Client: Which surface of the target does this antibody Fv cover?

Consultant: A patch of helices and adjoining loops on bacterial acyl carrier protein, mixing hydrophobic and charged side chains. Every structure and effect on binding here comes from computation, not experiment.

Client: The target sequence is: MTKEEVLGKVVEILKKYSKADVAEDAIKMETTILDDLKVNSARLVDIVLDFEDTFDIEVEDDDADKVRTVGDGVELILAKI

The starting Fv, numbered sequentially along each chain, is: VH: QVQLQESGPGLVKPSETLSLTCTVSGFSVSYGFWHWVRQAPGKGLEWLGVIKGGVSTLYNTPFTSRLTISVDTSKNQFSLKLSSVTAADTAVYYCARDGPTIAFHWGQGTLVTVSS VL: EIVLTQSPDFQSVTPKEKVTITCRASQSVGNYLHWYQQKPDQSPKLLIKHASELVSGIPSRFSGSGSGTDFTLTINSLEAEDAATYYCQQNNDLPVTFGQGTKLEIK

The two are predicted to dock like this:
């Protein structure tokens, strides 16, 4: 999968679990998980499970803890596919 | 294995800034969710805010104008600053960490008294 | 903000009796509800995570149940060392919130 394809799916998943009122097309690589998207530790669990299912990968808790931005999530996925 | 220890002045004068530091060992402060919680004497627990990734913060609504949480990665610490304190800010202050599958892991707490 | 209401606020209990503490959430928190024990001059100690998962090292007399809005902490044969204040906490939504606490005393 290309980086653009991964980004598109990541943005879709993050929007699904975000508490923020943010348009899907306003979500960029530099968008932060906590303050831009209002994703807390509980929602990060939901996101990780959806990442694992969507990309057929395994995400460790330590990996999830290192994700600060959308771009970090994309790079995590690219490293595991 | 993650250990958290609060430090800072035990006494702060009214109208000044309360400043505390949490020293983290066994895990990088650059990752995870790092919280401050306080407890006034004889009262319940009150969540103040959280920092993730060293830069992303979210504060409880009553504190948004007075509270700053920040990280010092070189010392593996995160900090709380609470401005314009009054006697109502007298409490034990706890730092804490949680993550995707873990509930709060607490520091030991430090009492801060606001008194003239 | 999700309000957690504990019941009772206070209970005086005879050793070896069963104690039940409830926590009611103002909206669903799924299983993101945790129970803590706090003794005087100590930090909160995690007992139960995710509504019902007993934390390693916590005595098996402690158990938790519930999901959504109604949760229960049970102590199945109270011991003198269990005299403490107990808090529920949710992290389903920000802000993180706590119940007002339940103080248990040994008669």
């Amino acid at each position: 999968m290309t980086k653009e394809e991964v980004l598109g799916k990541v943005v879709e998943i993050l929007k699904k679990y975000s508490k923020a009122d943010v348009a899907e097309d306003a979500i960029k690589m530099e968008t932060t998980i906590l303050d831009d998207l209002k994703v807390n530790s509980a929602r990060l669990v939901d996101i990780v499970l959806d990442f694992e299912d969507t990309f057929d990968i395994e995400v460790e808790d330590d990996d999830a803890d290192k994700v600060r931005t959308v771009g970090d999530g994309v790079e995590l996925i690219l490293a595991k596919i | 294995q993650v250990q958290l220890q609060e430090s800072g002045p035990g006494l702060v004068k009214p109208s000044e800034t309360l400043s505390l530091t949490c020293t983290v060992s066994g895990f990088s402060v650059s990752y995870g969710f790092w919280h401050w919680v306080r407890q006034a004497p004889g009262k319940g627990l009150e969540w103040l805010g959280v920092i993730k990734g060293g830069v992303s913060t979210l504060y409880n609504t009553p504190f948004t104008s007075r509270l700053t949480i920040s990280v010092d990665t070189s010392k593996n610490q995160f900090s709380l600053k609470l401005s314009s304190v009054t006697a109502a800010d007298t409490a034990v202050y706890y730092c804490a960490r949680d993550g995707p599958t873990i509930a709060f892991h607490w520091g030991q707490g430090t009492l801060v008294t606001v008194s003239s | 903000e999700i309000v957690l209401t504990q019941s009772p606020d206070f209970q005086s209990v005879t050793p070896k009796e069963k104690v039940t503490i409830t926590c009611r959430a103002s909206q669903s928190v799924g299983n993101y509800l945790h129970w803590y024990q706090q003794k005087p001059d100590q930090s909160p100690k995690l007992l139960i995570k995710h509504a019902s998962e007993l934390v390693s090292g916590i005595p098996s007399r402690f158990s938790g149940s519930g999901s959504g809005t109604d949760f229960t902490l049970t102590i199945n044969s109270l011991e003198a060392e269990d005299a403490a204040t107990y808090y529920c906490q949710q992290n389903n939504d920000l802000p993180v919130t706590f119940g007002q606490g339940t103080k248990l005393e040994i008669k």

Light-chain L94 rests against target N40. What does L to W at position 94 do?

Consultant: That candidate ranks better and becomes the working design. The tryptophan touches target L34, K38, V39 and N40 and hydrogen-bonds to the K38 backbone, so its broad ring and NH probably both help.

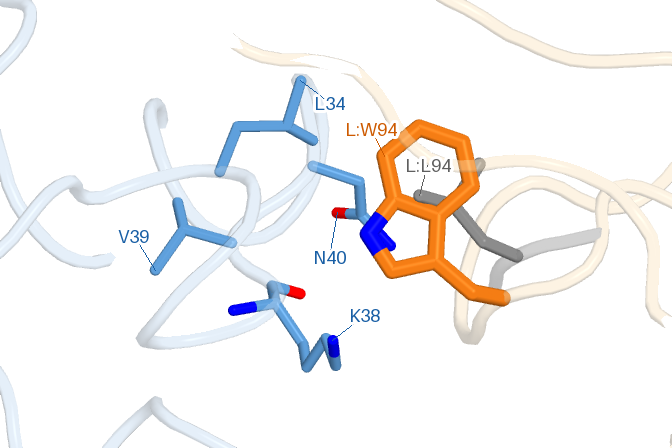
Light-chain L to W at position 94, old side chain gray and new orange, with target L34, K38, V39 and N40 in blue. In every panel, a dashed line is a polar contact in that particular model; the text goes by what most predictions agree on, which may be fewer bonds.

Client: Heavy-chain D98 hydrogen-bonds to target S41. What about D to N at position 98?

Consultant: Predicted affinity decreases sharply. No reliable pose emerges, so contacts cannot explain why.

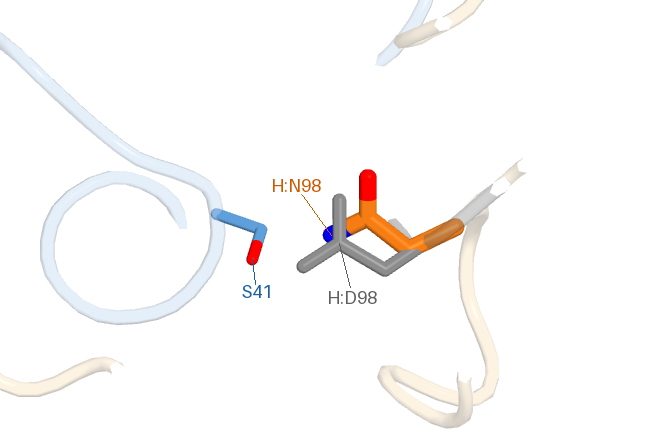
Heavy-chain D to N at position 98, overlaid on the earlier design's pose beside target S41.

Client: Light-chain Y32 touches target A42 and hydrogen-bonds to D46. How does Y to L at position 32 fare?

Consultant: It ranks worse. Leucine keeps A42 but loses the D46 bond, and hydrogen bonds elsewhere to target D35 and R43 drop out. It may be too small to replace an aromatic ring.

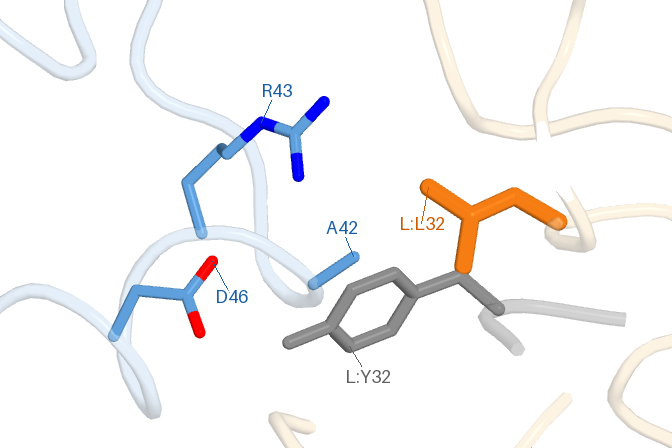
Light-chain Y to L at position 32, with target A42, R43 and D46.

Client: Back at the heavy-chain partner of target S41, what about D to Q at position 98?

Consultant: It ranks far worse, also without a trustworthy pose. Both amides remove a negative charge, which may matter here.

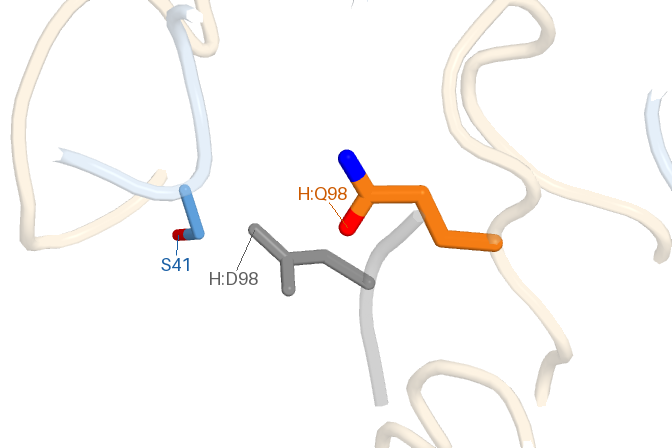
Heavy-chain D to Q at position 98, with target S41.

Client: And light-chain Y to W at position 32, replacing the tyrosine that meets target A42 and D46?

Consultant: Predicted affinity increases greatly, and the swap is kept. Tryptophan also gives up the D46 bond, but covers V45 as well as A42. Wider hydrophobic contact with this helix, which leucine lacks, likely outweighs the loss.

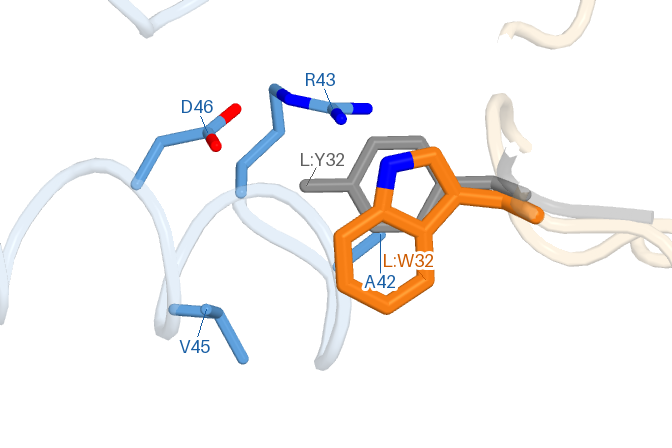
Light-chain Y to W at position 32, with target A42, R43, V45 and D46.

Client: Heavy-chain G32 and target D65 share a backbone-to-backbone hydrogen bond. What follows from G to H at position 32?

Consultant: The candidate ranks far worse. Histidine touches and hydrogen-bonds to D65, but heavy-chain Y31 and R97 lose that residue, and heavy-chain T101 loses its bond to target D61. A side chain here seems to crowd its neighbours.

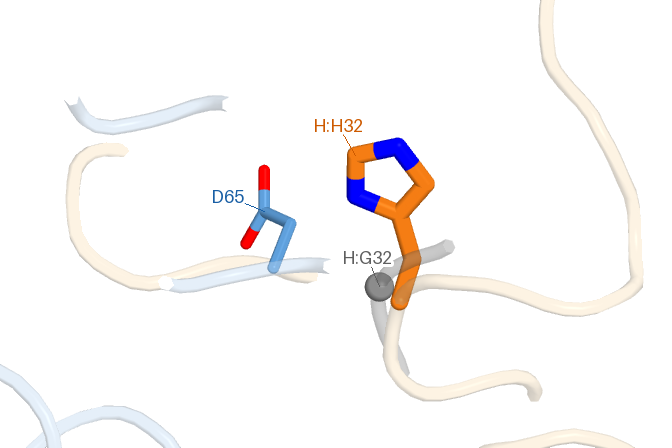
Heavy-chain G to H at position 32, with target D65.

Client: Heavy-chain K52 lies against target L34 and bonds to the D65 backbone. What about K to Q at position 52?

Consultant: It ranks better and joins the working design. Glutamine hydrogen-bonds to the backbones of target L34 and V67 and contacts L34 and R68. Heavy-chain S30 and Y31 also engage R68, perhaps because a positive charge no longer repels it.

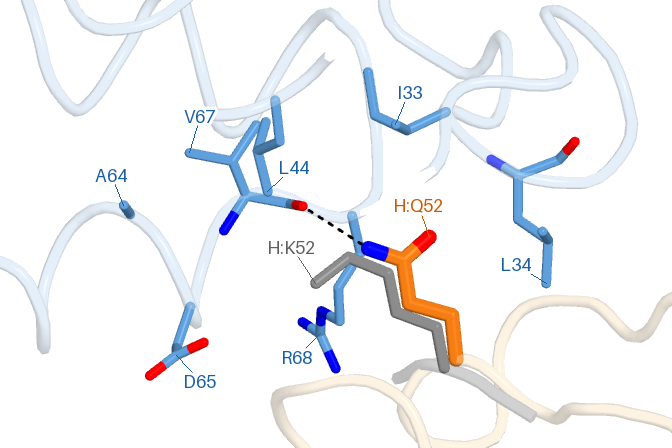
Heavy-chain K to Q at position 52, with target residues including L34, D65, V67 and R68.

Client: Heavy-chain T101 touches and hydrogen-bonds to target D61. How about T to G at position 101?

Consultant: Predicted affinity increases, so this swap stays too. Glycine only grazes target V45, and heavy-chain Q52 loses its bond to target L34. The contacts do not explain the gain.

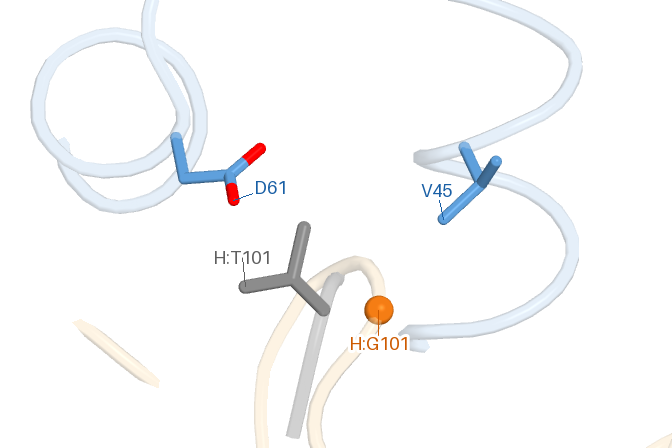
Heavy-chain T to G at position 101, with target V45 and D61.

Client: Heavy-chain P100 sits on target L44 and A64. What does P to G at position 100 do?

Consultant: It ranks far worse. Glycine merely brushes target S41, V45 and D65, and light-chain N91 loses its side-chain bond to S41. Proline probably supplies both hydrophobic contact and loop stiffness.

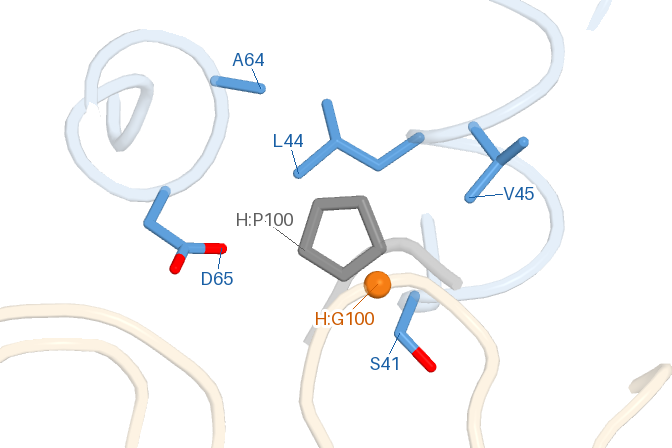
Heavy-chain P to G at position 100, with target S41, L44, V45, A64 and D65.

Client: Heavy-chain Q52 now contacts target L34 and R68 and bonds to the V67 backbone. And Q to E at position 52?

Consultant: Predicted affinity decreases steeply. The packing remains, but the V67 bond goes, as does the one from heavy-chain S30 to R68. Unlike lysine and glutamine, charged glutamate cannot donate a hydrogen bond to a backbone carbonyl, a plausible cause.

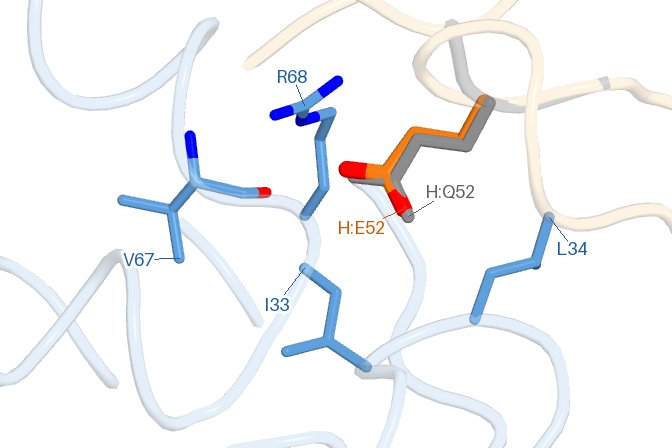
Heavy-chain Q to E at position 52, with target I33, L34, V67 and R68.

Client: What about heavy-chain P to F at position 100, where proline meets target L44 and A64?

Consultant: That ranks worse. Phenylalanine keeps both, adds target V45, V48 and D61, and bonds to D65 through its backbone. Yet, as with glycine, light-chain N91 and W94 lose contacts with target S41 and V39, respectively. Proline's shape may help seat the neighbouring loop.

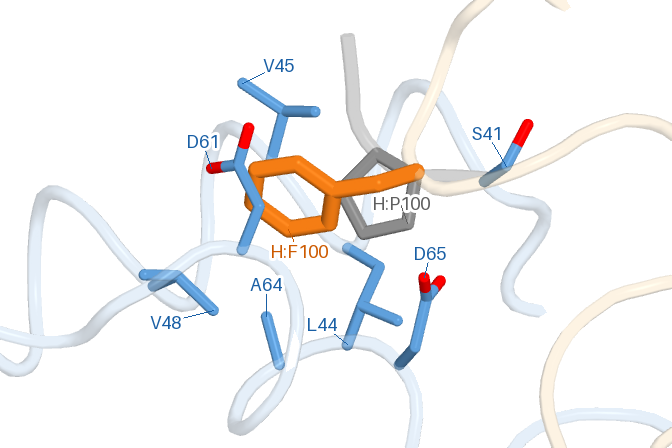
Heavy-chain P to F at position 100, with target residues including L44, V45, V48, D61 and A64.

Client: Heavy-chain Y31 leans on target K66 and R68. How does Y to F at position 31 compare?

Consultant: The ranking hardly moves, so tyrosine stays. Phenylalanine makes the same contacts, suggesting the hydroxyl adds little.

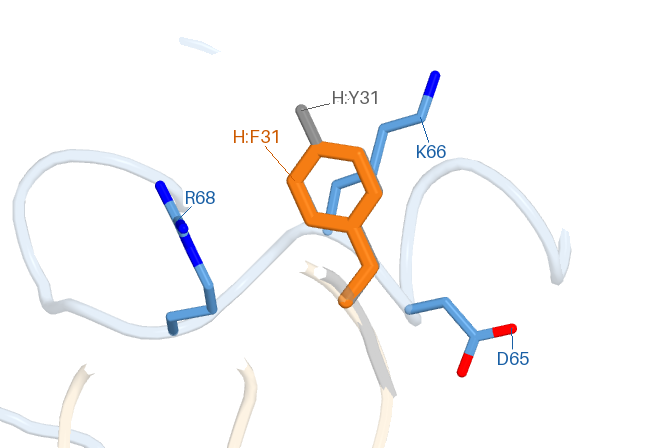
Heavy-chain Y to F at position 31, with target D65, K66 and R68.

Client: Heavy-chain D98 still bonds to target S41. What does D to N at position 98 do in the current working design?

Consultant: It ranks far worse here too. Asparagine keeps the S41 bond, but light-chain N91 and N92 and heavy-chain S30 lose hydrogen bonds to the target. Aspartate's charge may organize this polar network.

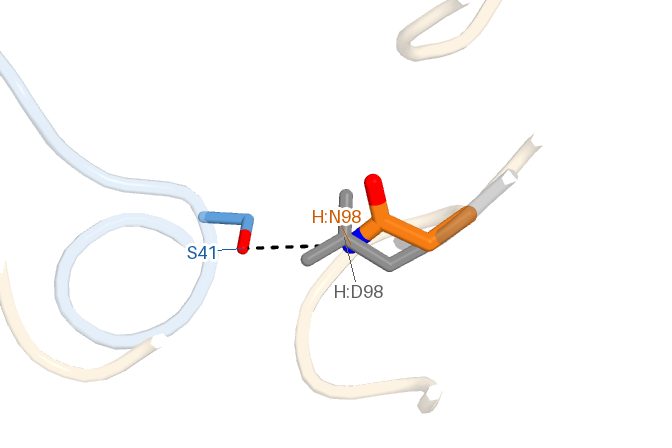
Heavy-chain D to N at position 98, with target S41.

Client: Heavy-chain S56 touches target T32 and D35. What about S to N at position 56?

Consultant: Predicted affinity decreases. Asparagine adds contact with target L34, but heavy-chain S30 loses its bond to target R68. The extra bulk may shift the nearby loops.

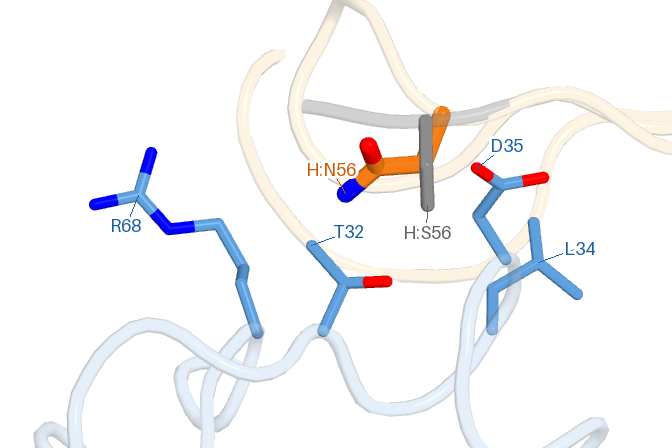
Heavy-chain S to N at position 56, with target T32, L34, D35 and R68.

Client: Heavy-chain R97 forms a salt bridge with target D65. And R to H at position 97?

Consultant: It ranks about the same, and arginine remains. Histidine makes no consistent target contact, so the bridge apparently contributes little overall.

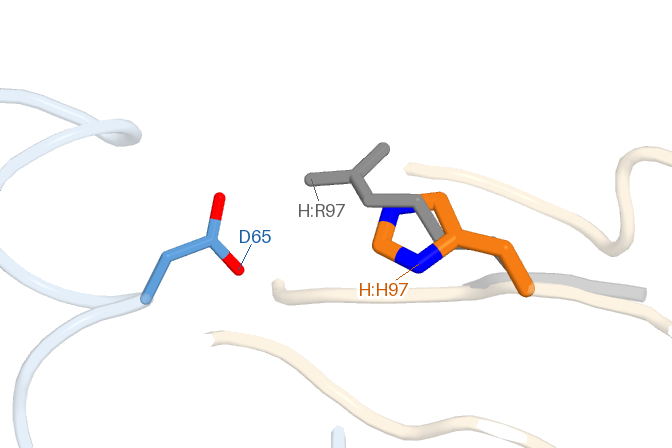
Heavy-chain R to H at position 97, with target D65.

Client: Heavy-chain G53 just grazes target R68. How does G to W at position 53 fare?

Consultant: There is a large decrease in predicted affinity. Tryptophan lies against R68 while heavy-chain Y31 loses it, so the new ring probably displaces a more useful contact.

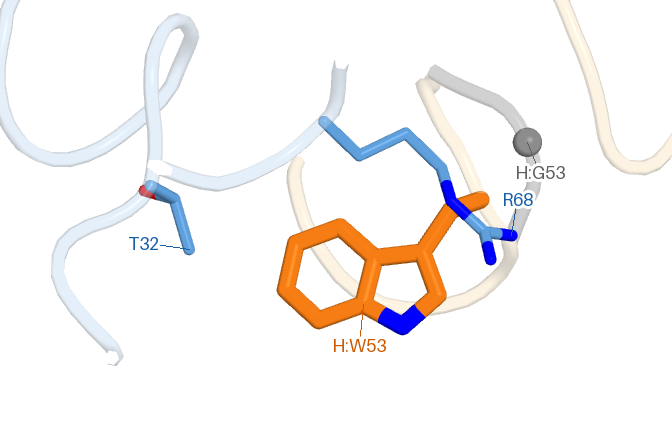
Heavy-chain G to W at position 53, with target T32 and R68.

Client: And heavy-chain S to G at position 56, removing the side chain against target T32 and D35?

Consultant: Predicted affinity is essentially unchanged, so serine stays. Glycine only skims target L34 and D35. Given the asparagine result, smallness seems to matter more than serine's contacts.

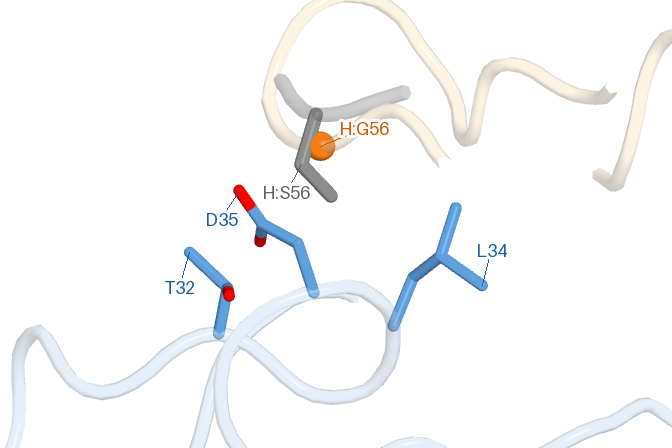
Heavy-chain S to G at position 56, with target T32, L34 and D35.

Client: Which candidate is best overall?

Consultant: The one combining light-chain W32 and W94 with heavy-chain Q52 and G101. It ranks far better than the start, and its interface is confidently predicted.

Its sequence is: VH: QVQLQESGPGLVKPSETLSLTCTVSGFSVSYGFWHWVRQAPGKGLEWLGVIQGGVSTLYNTPFTSRLTISVDTSKNQFSLKLSSVTAADTAVYYCARDGPGIAFHWGQGTLVTVSS VL: EIVLTQSPDFQSVTPKEKVTITCRASQSVGNWLHWYQQKPDQSPKLLIKHASELVSGIPSRFSGSGSGTDFTLTINSLEAEDAATYYCQQNNDWPVTFGQGTKLEIK

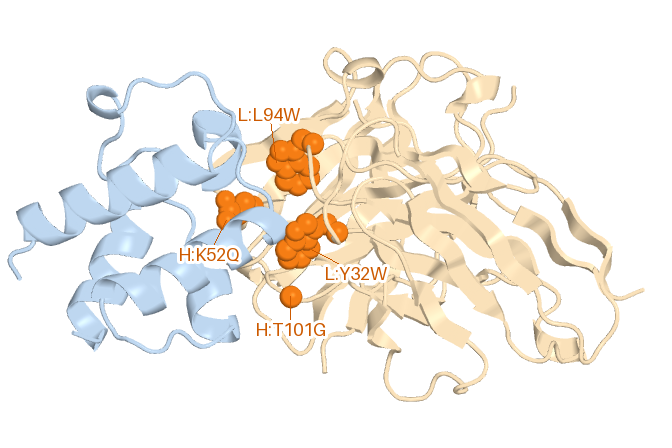
The final complex, target pale blue and binder pale orange, with side chains that differ from the start as orange spheres.

Client: So what does this target want from a binder?

Consultant: The predictions favor tryptophans at light-chain 32, over target A42 and V45, and light-chain 94, against target L34 and the K38 to N40 loop. At heavy-chain positions, they favor a neutral hydrogen-bond donor at 52 for the target V67 backbone, aspartate at 98 facing target S41, proline at 100 on target L44 and A64, and glycine at 101.

Heavy-chain 31 tolerates phenylalanine, 56 glycine and 97 histidine. The predictions argue against added bulk at heavy-chain 32, 53 or 56, a negative charge at 52, a neutral amide at 98, and giving up the proline at 100, even for more contacts.